Researcher: The target is CMRF35-like molecule 8: MTQQDRASWLPSALALLLLWAPGSWSLSGPRTVTGTVGGSLSVQCQYEEEFTGHVKYWYSDLHKKIVETTKSKREVRRGRVSIRDDPANLTFTVTLDSLTEEDDGTYMCGIDKWGPDPTFQVKVSVFP

The starting nanobody, with both chains numbered sequentially, is: EVQLVESGGGLVQAGGSLRLSCVASGITISGHVLAWYRQPPGNERDWVATIRDTDTLYADSVKGRFTVSRDNAKNTLYLQMNSLEPEDTATYYCWDKTAFIWGQGTLVTVSS

Here is the predicted structure of the unmutated complex.
């Protein structure tokens, strides 16, 4: 469990962390990833143990839900994009193959749960 | 074409009530997880309420004042909003979490 950032090591004024709310941010990953046209990139997102049985997904406003795991499949591919859930390490990984400049954009890794979904925004930059 | 269409928004004085509707077409919402979100002017979209079958969950800011419900026969999601406050001013969106589809939004303005 390691819910909530521990502000005790930060400037103590940030003890404002006292706002333990339902739906605390428990999904994290890289804020920016880069790749080159024709190459591949991977985005690894880390989650809390409570989400091991939940569906994980990769999303953008442009393409909507691109790929997601299922209850029975921890690895799913749709076209050039795949997602793999690894509950033993509490991570899931999205891999984008054969990158094009159109893959440049803002995406989210997310977890389907009761109530609001945990999500984490990932900026994908693709250059020649 | 699959779409969700909200209605029932408008101008209301603080302390008043409104009932929002979200009608689905092109899909059947029975068995789906549905939610309401709102976007206050100049802010990000915030979660309001979620319903699955008869189970409901609310944001702390609206508990006791708002009630989410559904009528599967009419393919419609509802939000009853009571004791409205100026802070409830926002564009309200319905969300079909199962189908991953947003509605277009309906504006609610609460004046003092």
């Amino acid at each position: 469990m390691t819910q909530q950032d521990r502000a005790s090591w930060l400037p103590s004024a940030l003890a404002l962390l006292l706002l333990w709310a339902p739906g605390s941010w428990s999904l994290s990953g890289p804020r920016t990833v880069t790749g080159t046209v024709g190459g591949s990139l991977s985005v690894q997102c880390q989650y809390e143990e409570e989400f091991t049985g939940h569906v994980k997904y990769w999303y953008s406003d442009l393409h909507k839900k691109i790929v997601e795991t299922t209850k029975s499949k921890r690895e799913v591919r749709r076209g050039r994009v795949s997602i793999r859930d690894d509950p033993a390490n509490l991570t899931f990984t999205v891999t984008l193959d054969s990158l094009t400049e159109e893959d440049d954009g803002t995406y989210m890794c997310g977890i389907d749960k009761w109530g609001p979904d945990p999500t984490f925004q990932v900026k994908v930059s693709v250059f020649p | 074409e699959v779409q969700l269409v909200e209605s029932g928004g408008g101008l209301v004085q603080a302390g008043g009530s409104l009932r929002l509707s979200c009608v689905a077409s092109g899909i059947t919402i029975s068995g789906h997880v549905l939610a309401w979100y709102r976007q206050p002017p100049g802010n990000e979209r915030d979660w309001v309420a979620t319903i699955r079958d008869t189970d409901t969950l609310y944001a702390d800011s609206v508990k006791g004042r708002f009630t989410v419900s559904r009528d599967n026969a009419k393919n419609t999601l509802y939000l009853q909003m009571n004791s409205l406050e100026p802070e409830d001013t926002a564009t309200y969106y319905c969300w079909d979490k199962t189908a991953f589809i947003w509605g277009q939004g309906t504006l609610v303005t609460v004046s003092s």

Modeller: All structures and effects discussed here are a structural model's predictions, unverified by measurement.

Researcher: The first nanobody mutant has I to K at position 51 in CDR2 and K to R at position 97 in CDR3. I51 grazes target W114, while K97 forms salt bridges with target D112 and D117 and hydrogen bonds to the backbone of K113 and G115. What happens?

Modeller: Predicted binding is reduced, so the starting design remains the current lead. No reliable pose emerges. Arginine keeps the charge but may fit this loop less well, though either mutation could be responsible.

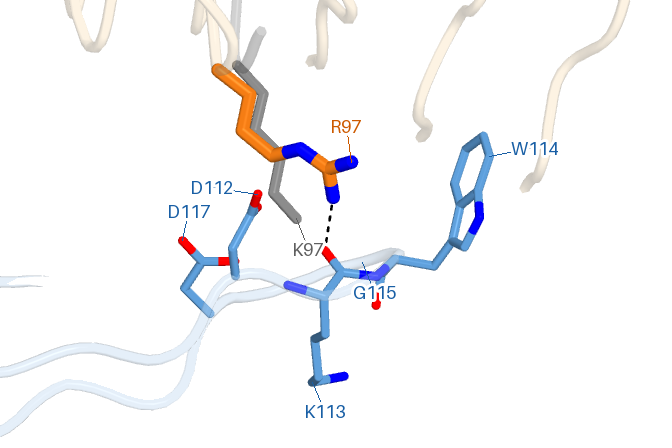
K to R at position 97 near target D112 and D117, with the old side chain gray, the new one orange and target residues blue. In every panel, a dashed line is a polar contact in that particular model; the discussion ignores those that don't recur across predictions.

Researcher: What about I to K at position 51 with L to D at position 57, a CDR2 residue resting against target W114?

Modeller: This comes out behind in the prediction, with an uncertain placement. Both mutations replace hydrophobic side chains with charged ones, which probably suits the tryptophan poorly.

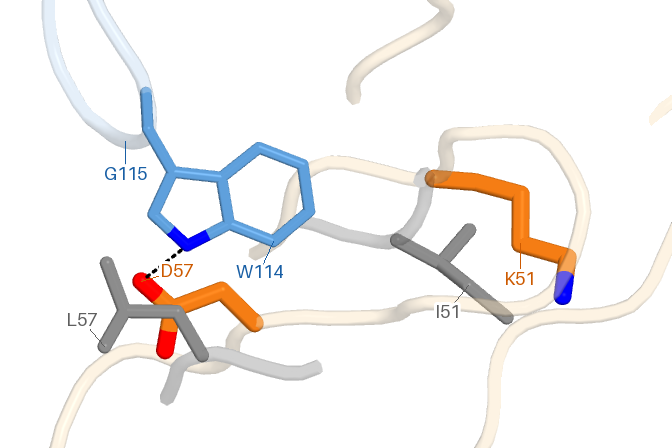
L to D at position 57 and I to K at position 51, near target W114 and G115.

Researcher: In CDR3, take F to G at position 100 and I to T at position 101. F100 lies against target Y57, Y59 and K65; I101 has no consistent contact.

Modeller: Computed binding goes up, making this the current lead. G100 forms a backbone-to-backbone hydrogen bond with target K65, and T101 meets target K64. Binder W95 gains contact with target Y59 and D117, hydrogen bonding to the former, while K97 loses its bond to target G115. Removing the ring may let the backbones approach, although the mutations aren't separated here.

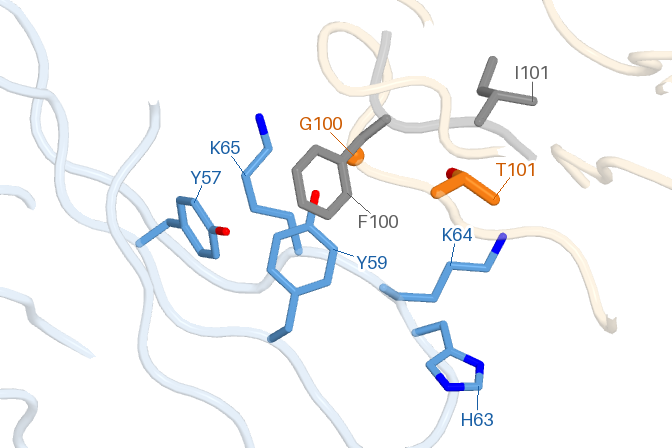
F to G at position 100 and I to T at position 101, near target Y59, K64 and K65.

Researcher: And T to I at position 50 with L to W at position 57? Both CDR2 residues touch target W114.

Modeller: That mutant is much less likely to bind, by the model. It has no dependable pose, but the added bulk may crowd the tryptophan.

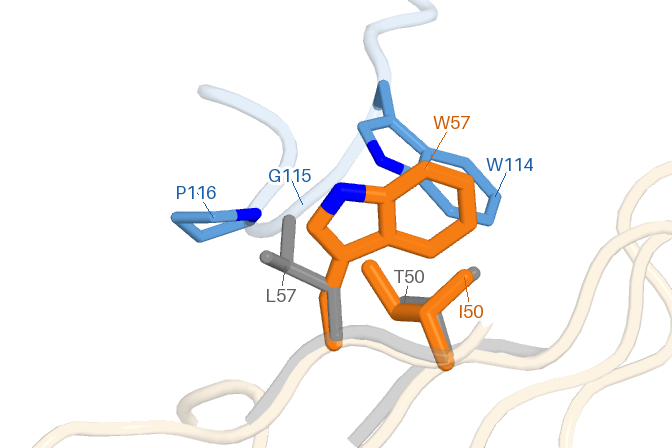
L to W at position 57 and T to I at position 50, overlaid on the earlier pose beside target W114.

Researcher: Suppose we combine K to R at position 97 with G to N at position 100, changing the partners of target D112, D117 and K65.

Modeller: Predicted binding is sharply reduced, and the placement is unresolved. The salt bridges may depend on lysine's shape, or the backbone pairing on glycine's small size.

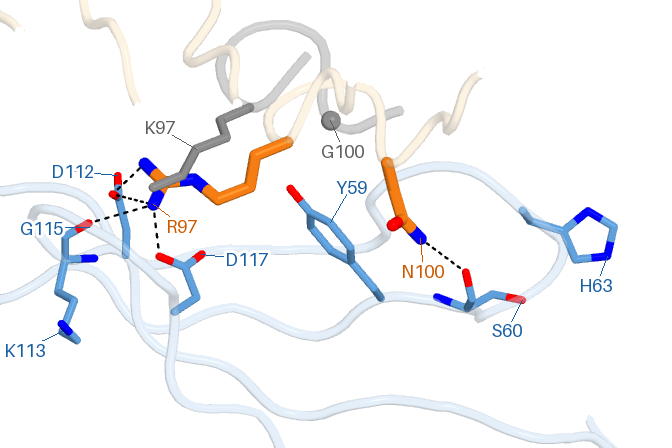
K to R at position 97 and G to N at position 100, near target Y59, D112 and D117.

Researcher: How about D to K at position 55 in CDR2 and T to K at position 101? They contact target W114 and K64, respectively.

Modeller: The pair is predicted to be strongly deleterious. There is no trustworthy pose to inspect, but extra positive charge may be unwelcome near target K64, K65 and K113.

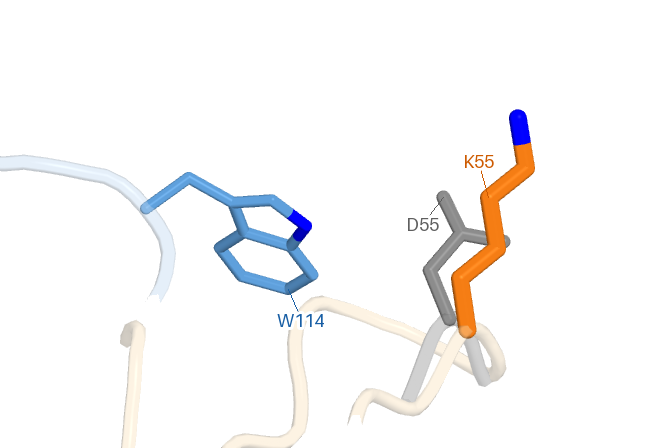
D to K at position 55, overlaid on the earlier pose beside target W114.

Researcher: Within CDR2, consider R to S at position 52 and T to S at position 54. R52 leans on target W114, and T54 has no stable partner.

Modeller: Predicted binding is improved, and both serines enter the current lead. S52 still touches W114, now joined by binder V33 from CDR1, while S54 makes no lasting contact. The shorter residue at 52 plausibly lets the tryptophan settle against V33.

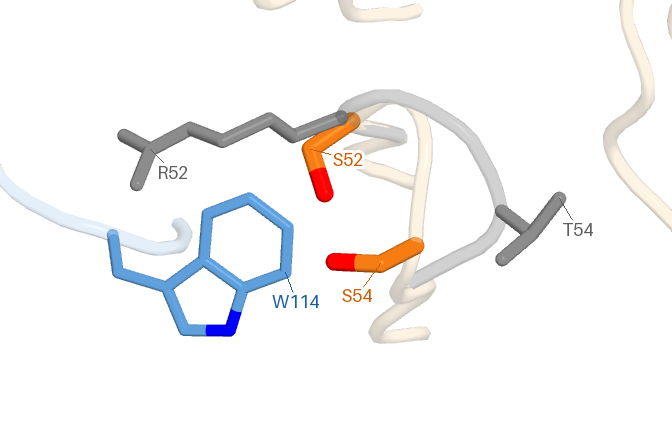
R to S at position 52 and T to S at position 54, near target W114.

Researcher: What of S to R at position 52 and G to F at position 100? These restore the original residues where serine meets target W114 and glycine bonds to target K65.

Modeller: Computed binding goes down steeply. R52 touches W114 and F100 regains target Y57, Y59 and K65, but the pose shifts. Binder V33 loses W114, W95 loses Y57, and framework Y37 loses its hydrogen bond to the target D117 backbone. The large side chains seem to make their contacts at their neighbours' expense.

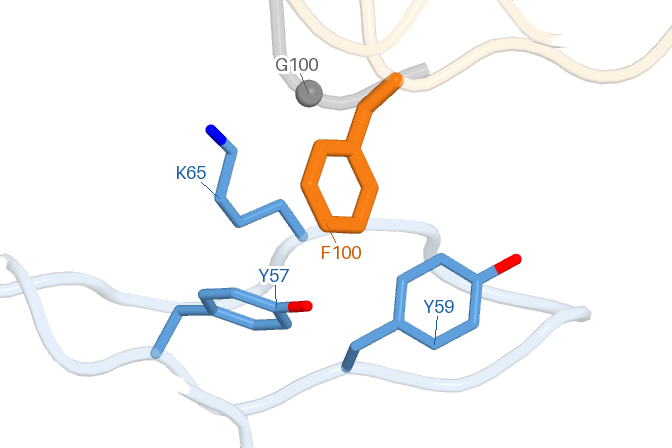
G to F at position 100, near target Y57, Y59 and K65.

Researcher: Next is T to D at position 50, against target W114, with T to S at position 98, which brushes target K65.

Modeller: It comes out behind in the prediction. D50 touches target W114 and G115, and both D50 and K97 bond to the G115 backbone. However, S98 has no steady partner, and three hydrogen bonds disappear: binder W95 to target Y59, and the backbone pairings of G100 with target K65 and W102 with target H63. Those losses probably outweigh the gains.

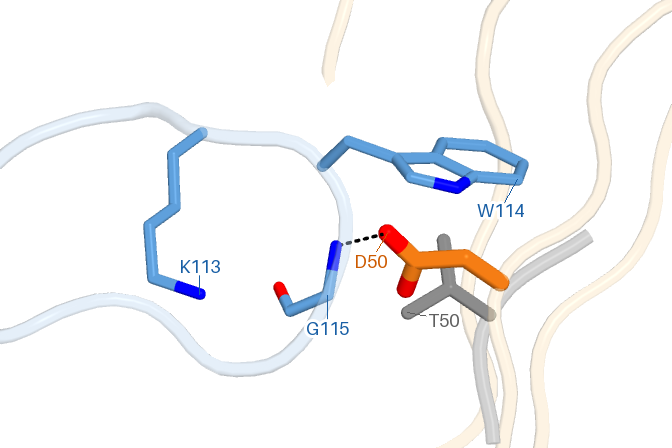
T to D at position 50, near target W114 and G115.

Researcher: What follows from L to F at position 57 and A to L at position 99? L57 sits against target W114, and A99 skims target K65.

Modeller: Predicted binding is greatly reduced, with no convincing pose. Both positions stay hydrophobic, so size or shape is the likelier problem.

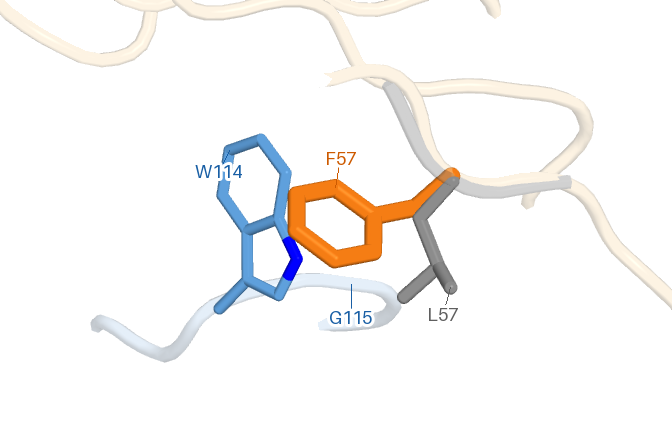
L to F at position 57, overlaid on the earlier pose beside target W114 and G115.

Researcher: Take T to E at position 50, beside target W114, and K to P at position 97, the partner of target D112 and D117.

Modeller: This falls far behind in the prediction and cannot be placed reliably. Proline cannot form the salt bridges, and glutamate may add repulsion near those aspartates.

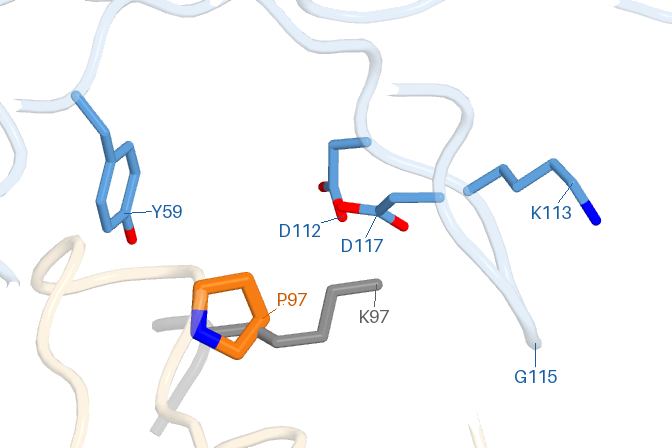
K to P at position 97, overlaid on the earlier pose beside target D112 and D117.

Researcher: And V to I at position 33 with T to P at position 101? V33 contacts target W114, while T101 now only grazes target Y59 and H63.

Modeller: Computed binding goes down substantially. I33 keeps the W114 contact, and P101 has no persistent one. The G100 backbone gains a bond to target Y59, but both backbone pairings, with target K65 and H63, vanish. Proline's constrained backbone likely distorts this stretch.

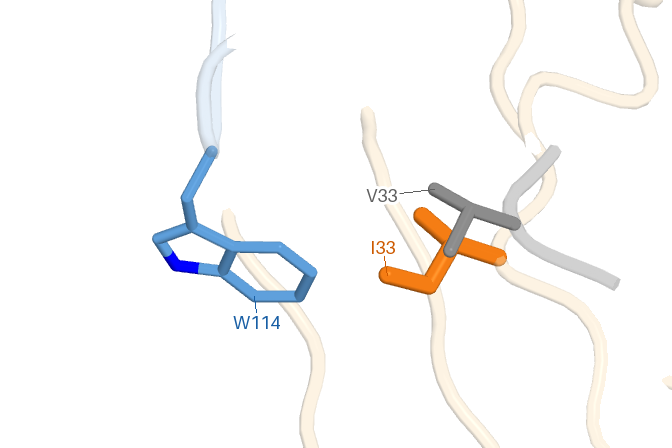
V to I at position 33, near target W114.

Researcher: Consider T to N at position 50, on target W114, and T to I at position 101, in light contact with target Y59 and H63.

Modeller: This comes out ahead in the prediction and becomes the current lead. N50 reaches target G115 as well as W114, while I101 keeps the same faint contacts. Asparagine's added contact may explain it, though isoleucine could contribute.

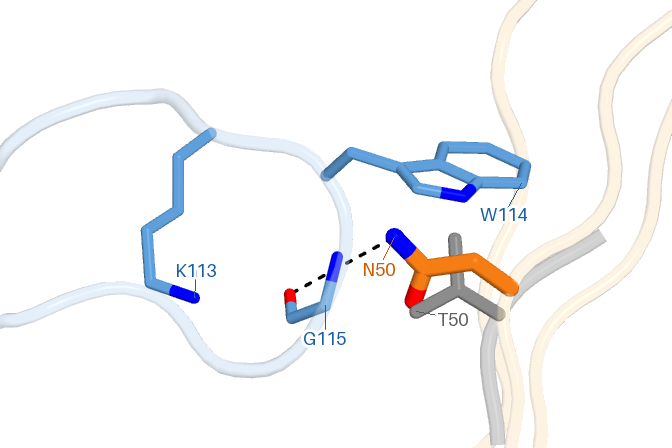
T to N at position 50, near target W114 and G115.

Researcher: How do N to R at position 50 and S to L at position 52 fare? Both residues adjoin target W114, and N50 also meets G115.

Modeller: They make the nanobody far less likely to bind, by the model. The pose is uncertain, but larger residues could fill the space W114 needs.

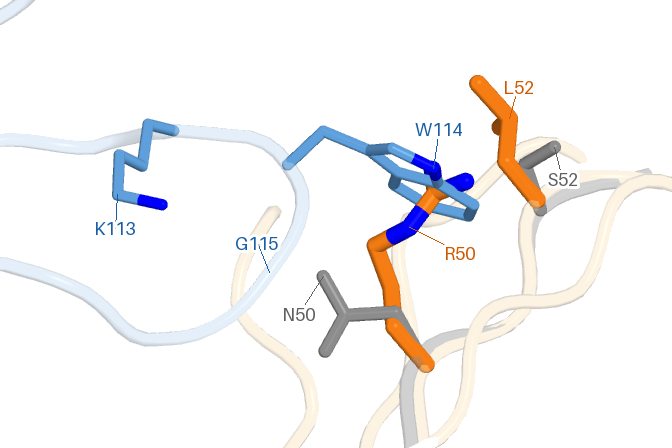
N to R at position 50 and S to L at position 52, overlaid on the earlier pose beside target W114.

Researcher: Around that same tryptophan, what about N to G at position 50 and L to F at position 57?

Modeller: Predicted binding is heavily reduced, with no clear arrangement. Glycine may remove support for W114, and phenylalanine may fit it less well than leucine.

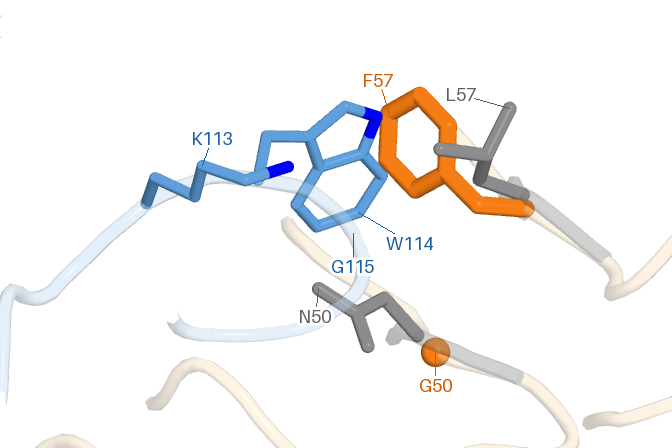
L to F at position 57 and N to G at position 50, overlaid on the earlier pose beside target W114.

Researcher: Now pair N to V at position 50, against target W114 and G115, with W to N at position 95. W95 touches target D117 and hydrogen bonds to Y59.

Modeller: Together they are predicted to be highly deleterious. No pose is dependable, but asparagine probably cannot replace tryptophan's broad surface, and valine's branching may suit position 50 poorly without threonine's hydroxyl.

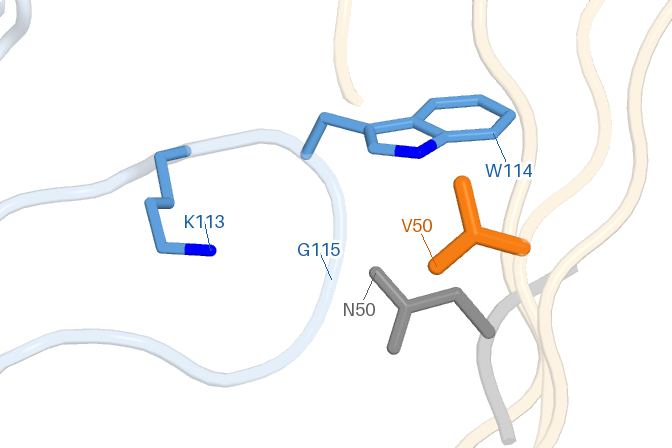
N to V at position 50, near target W114 and G115.

Researcher: What about A to Y at position 99 and G to A at position 100? A99 brushes target K65, and G100 pairs with its backbone.

Modeller: Computed binding goes down markedly. Y99 finds no regular partner, and A100 rests on target Y59 and K65. Binder W95 loses its bond to Y59, W102 its contact with Y59, and Y37 its bond to target D117. Even a methyl at 100 may displace neighbours, although the tyrosine could share the blame.

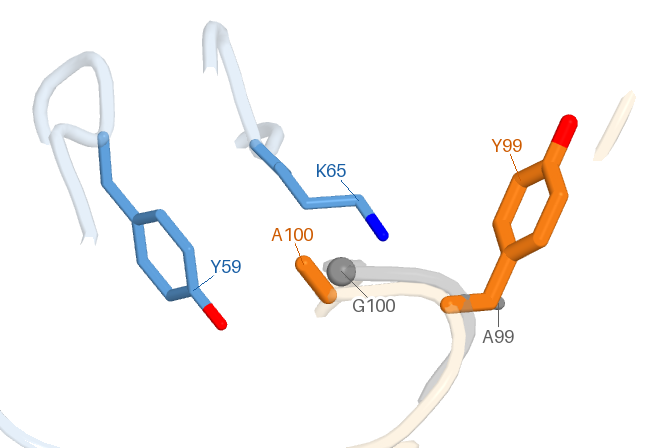
G to A at position 100 and A to Y at position 99 near target Y59 and K65, with the old binder overlaid on the new pose.

Researcher: And N to Y at position 50 with D to T at position 55, both bordering target W114?

Modeller: The mutant lands far behind in the prediction, without a reliable pose. Crowding by tyrosine is plausible, but there are no contacts to confirm it.

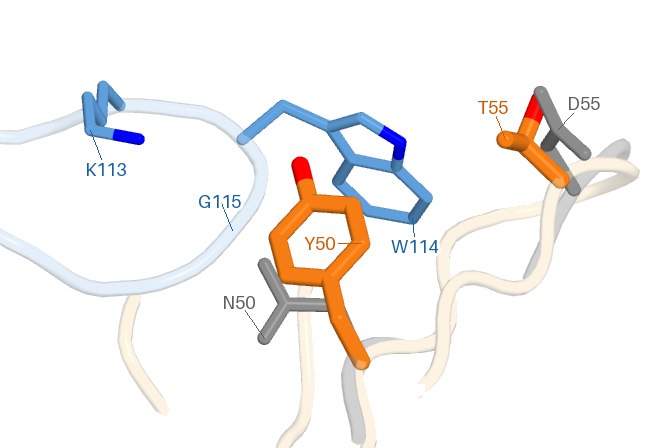
N to Y at position 50 and D to T at position 55, overlaid on the earlier pose beside target W114.

Researcher: Which design is best overall?

Modeller: It carries T to N at position 50, R to S at position 52, T to S at position 54 and F to G at position 100, with isoleucine restored at 101. Its predicted binding is greatly improved over the start, and its interface is confidently modelled: EVQLVESGGGLVQAGGSLRLSCVASGITISGHVLAWYRQPPGNERDWVANISDSDTLYADSVKGRFTVSRDNAKNTLYLQMNSLEPEDTATYYCWDKTAGIWGQGTLVTVSS

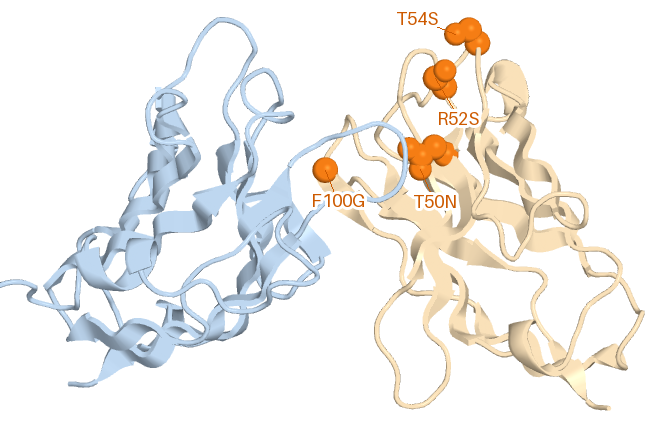
The whole final complex, with the target pale blue, the binder pale orange and side chains that differ from the start as orange spheres.

Researcher: What does this target want from a binder?

Modeller: The predictions favor a roomy cradle for target W114, formed by binder V33, N50, S52, D55 and L57, with a modest, neutral polar residue at 50, a small one at 52 and leucine at 57. Framework W47 covers target G115 and P116, and lysine at 97 pairs with target D112 and D117.

Along the target's strands, they favor glycine at 100 for backbone pairing with K65, and tryptophans at 95 and 102 against Y59. Framework R45 and Y37 add hydrogen bonds to target H63 and the D117 backbone, respectively.

Because the mutations come in pairs, individual effects remain inferences, but the predictions argue against extra bulk around target W114, charge at 50, replacing K97 or W95, a side chain at 100, and proline or lysine at 101.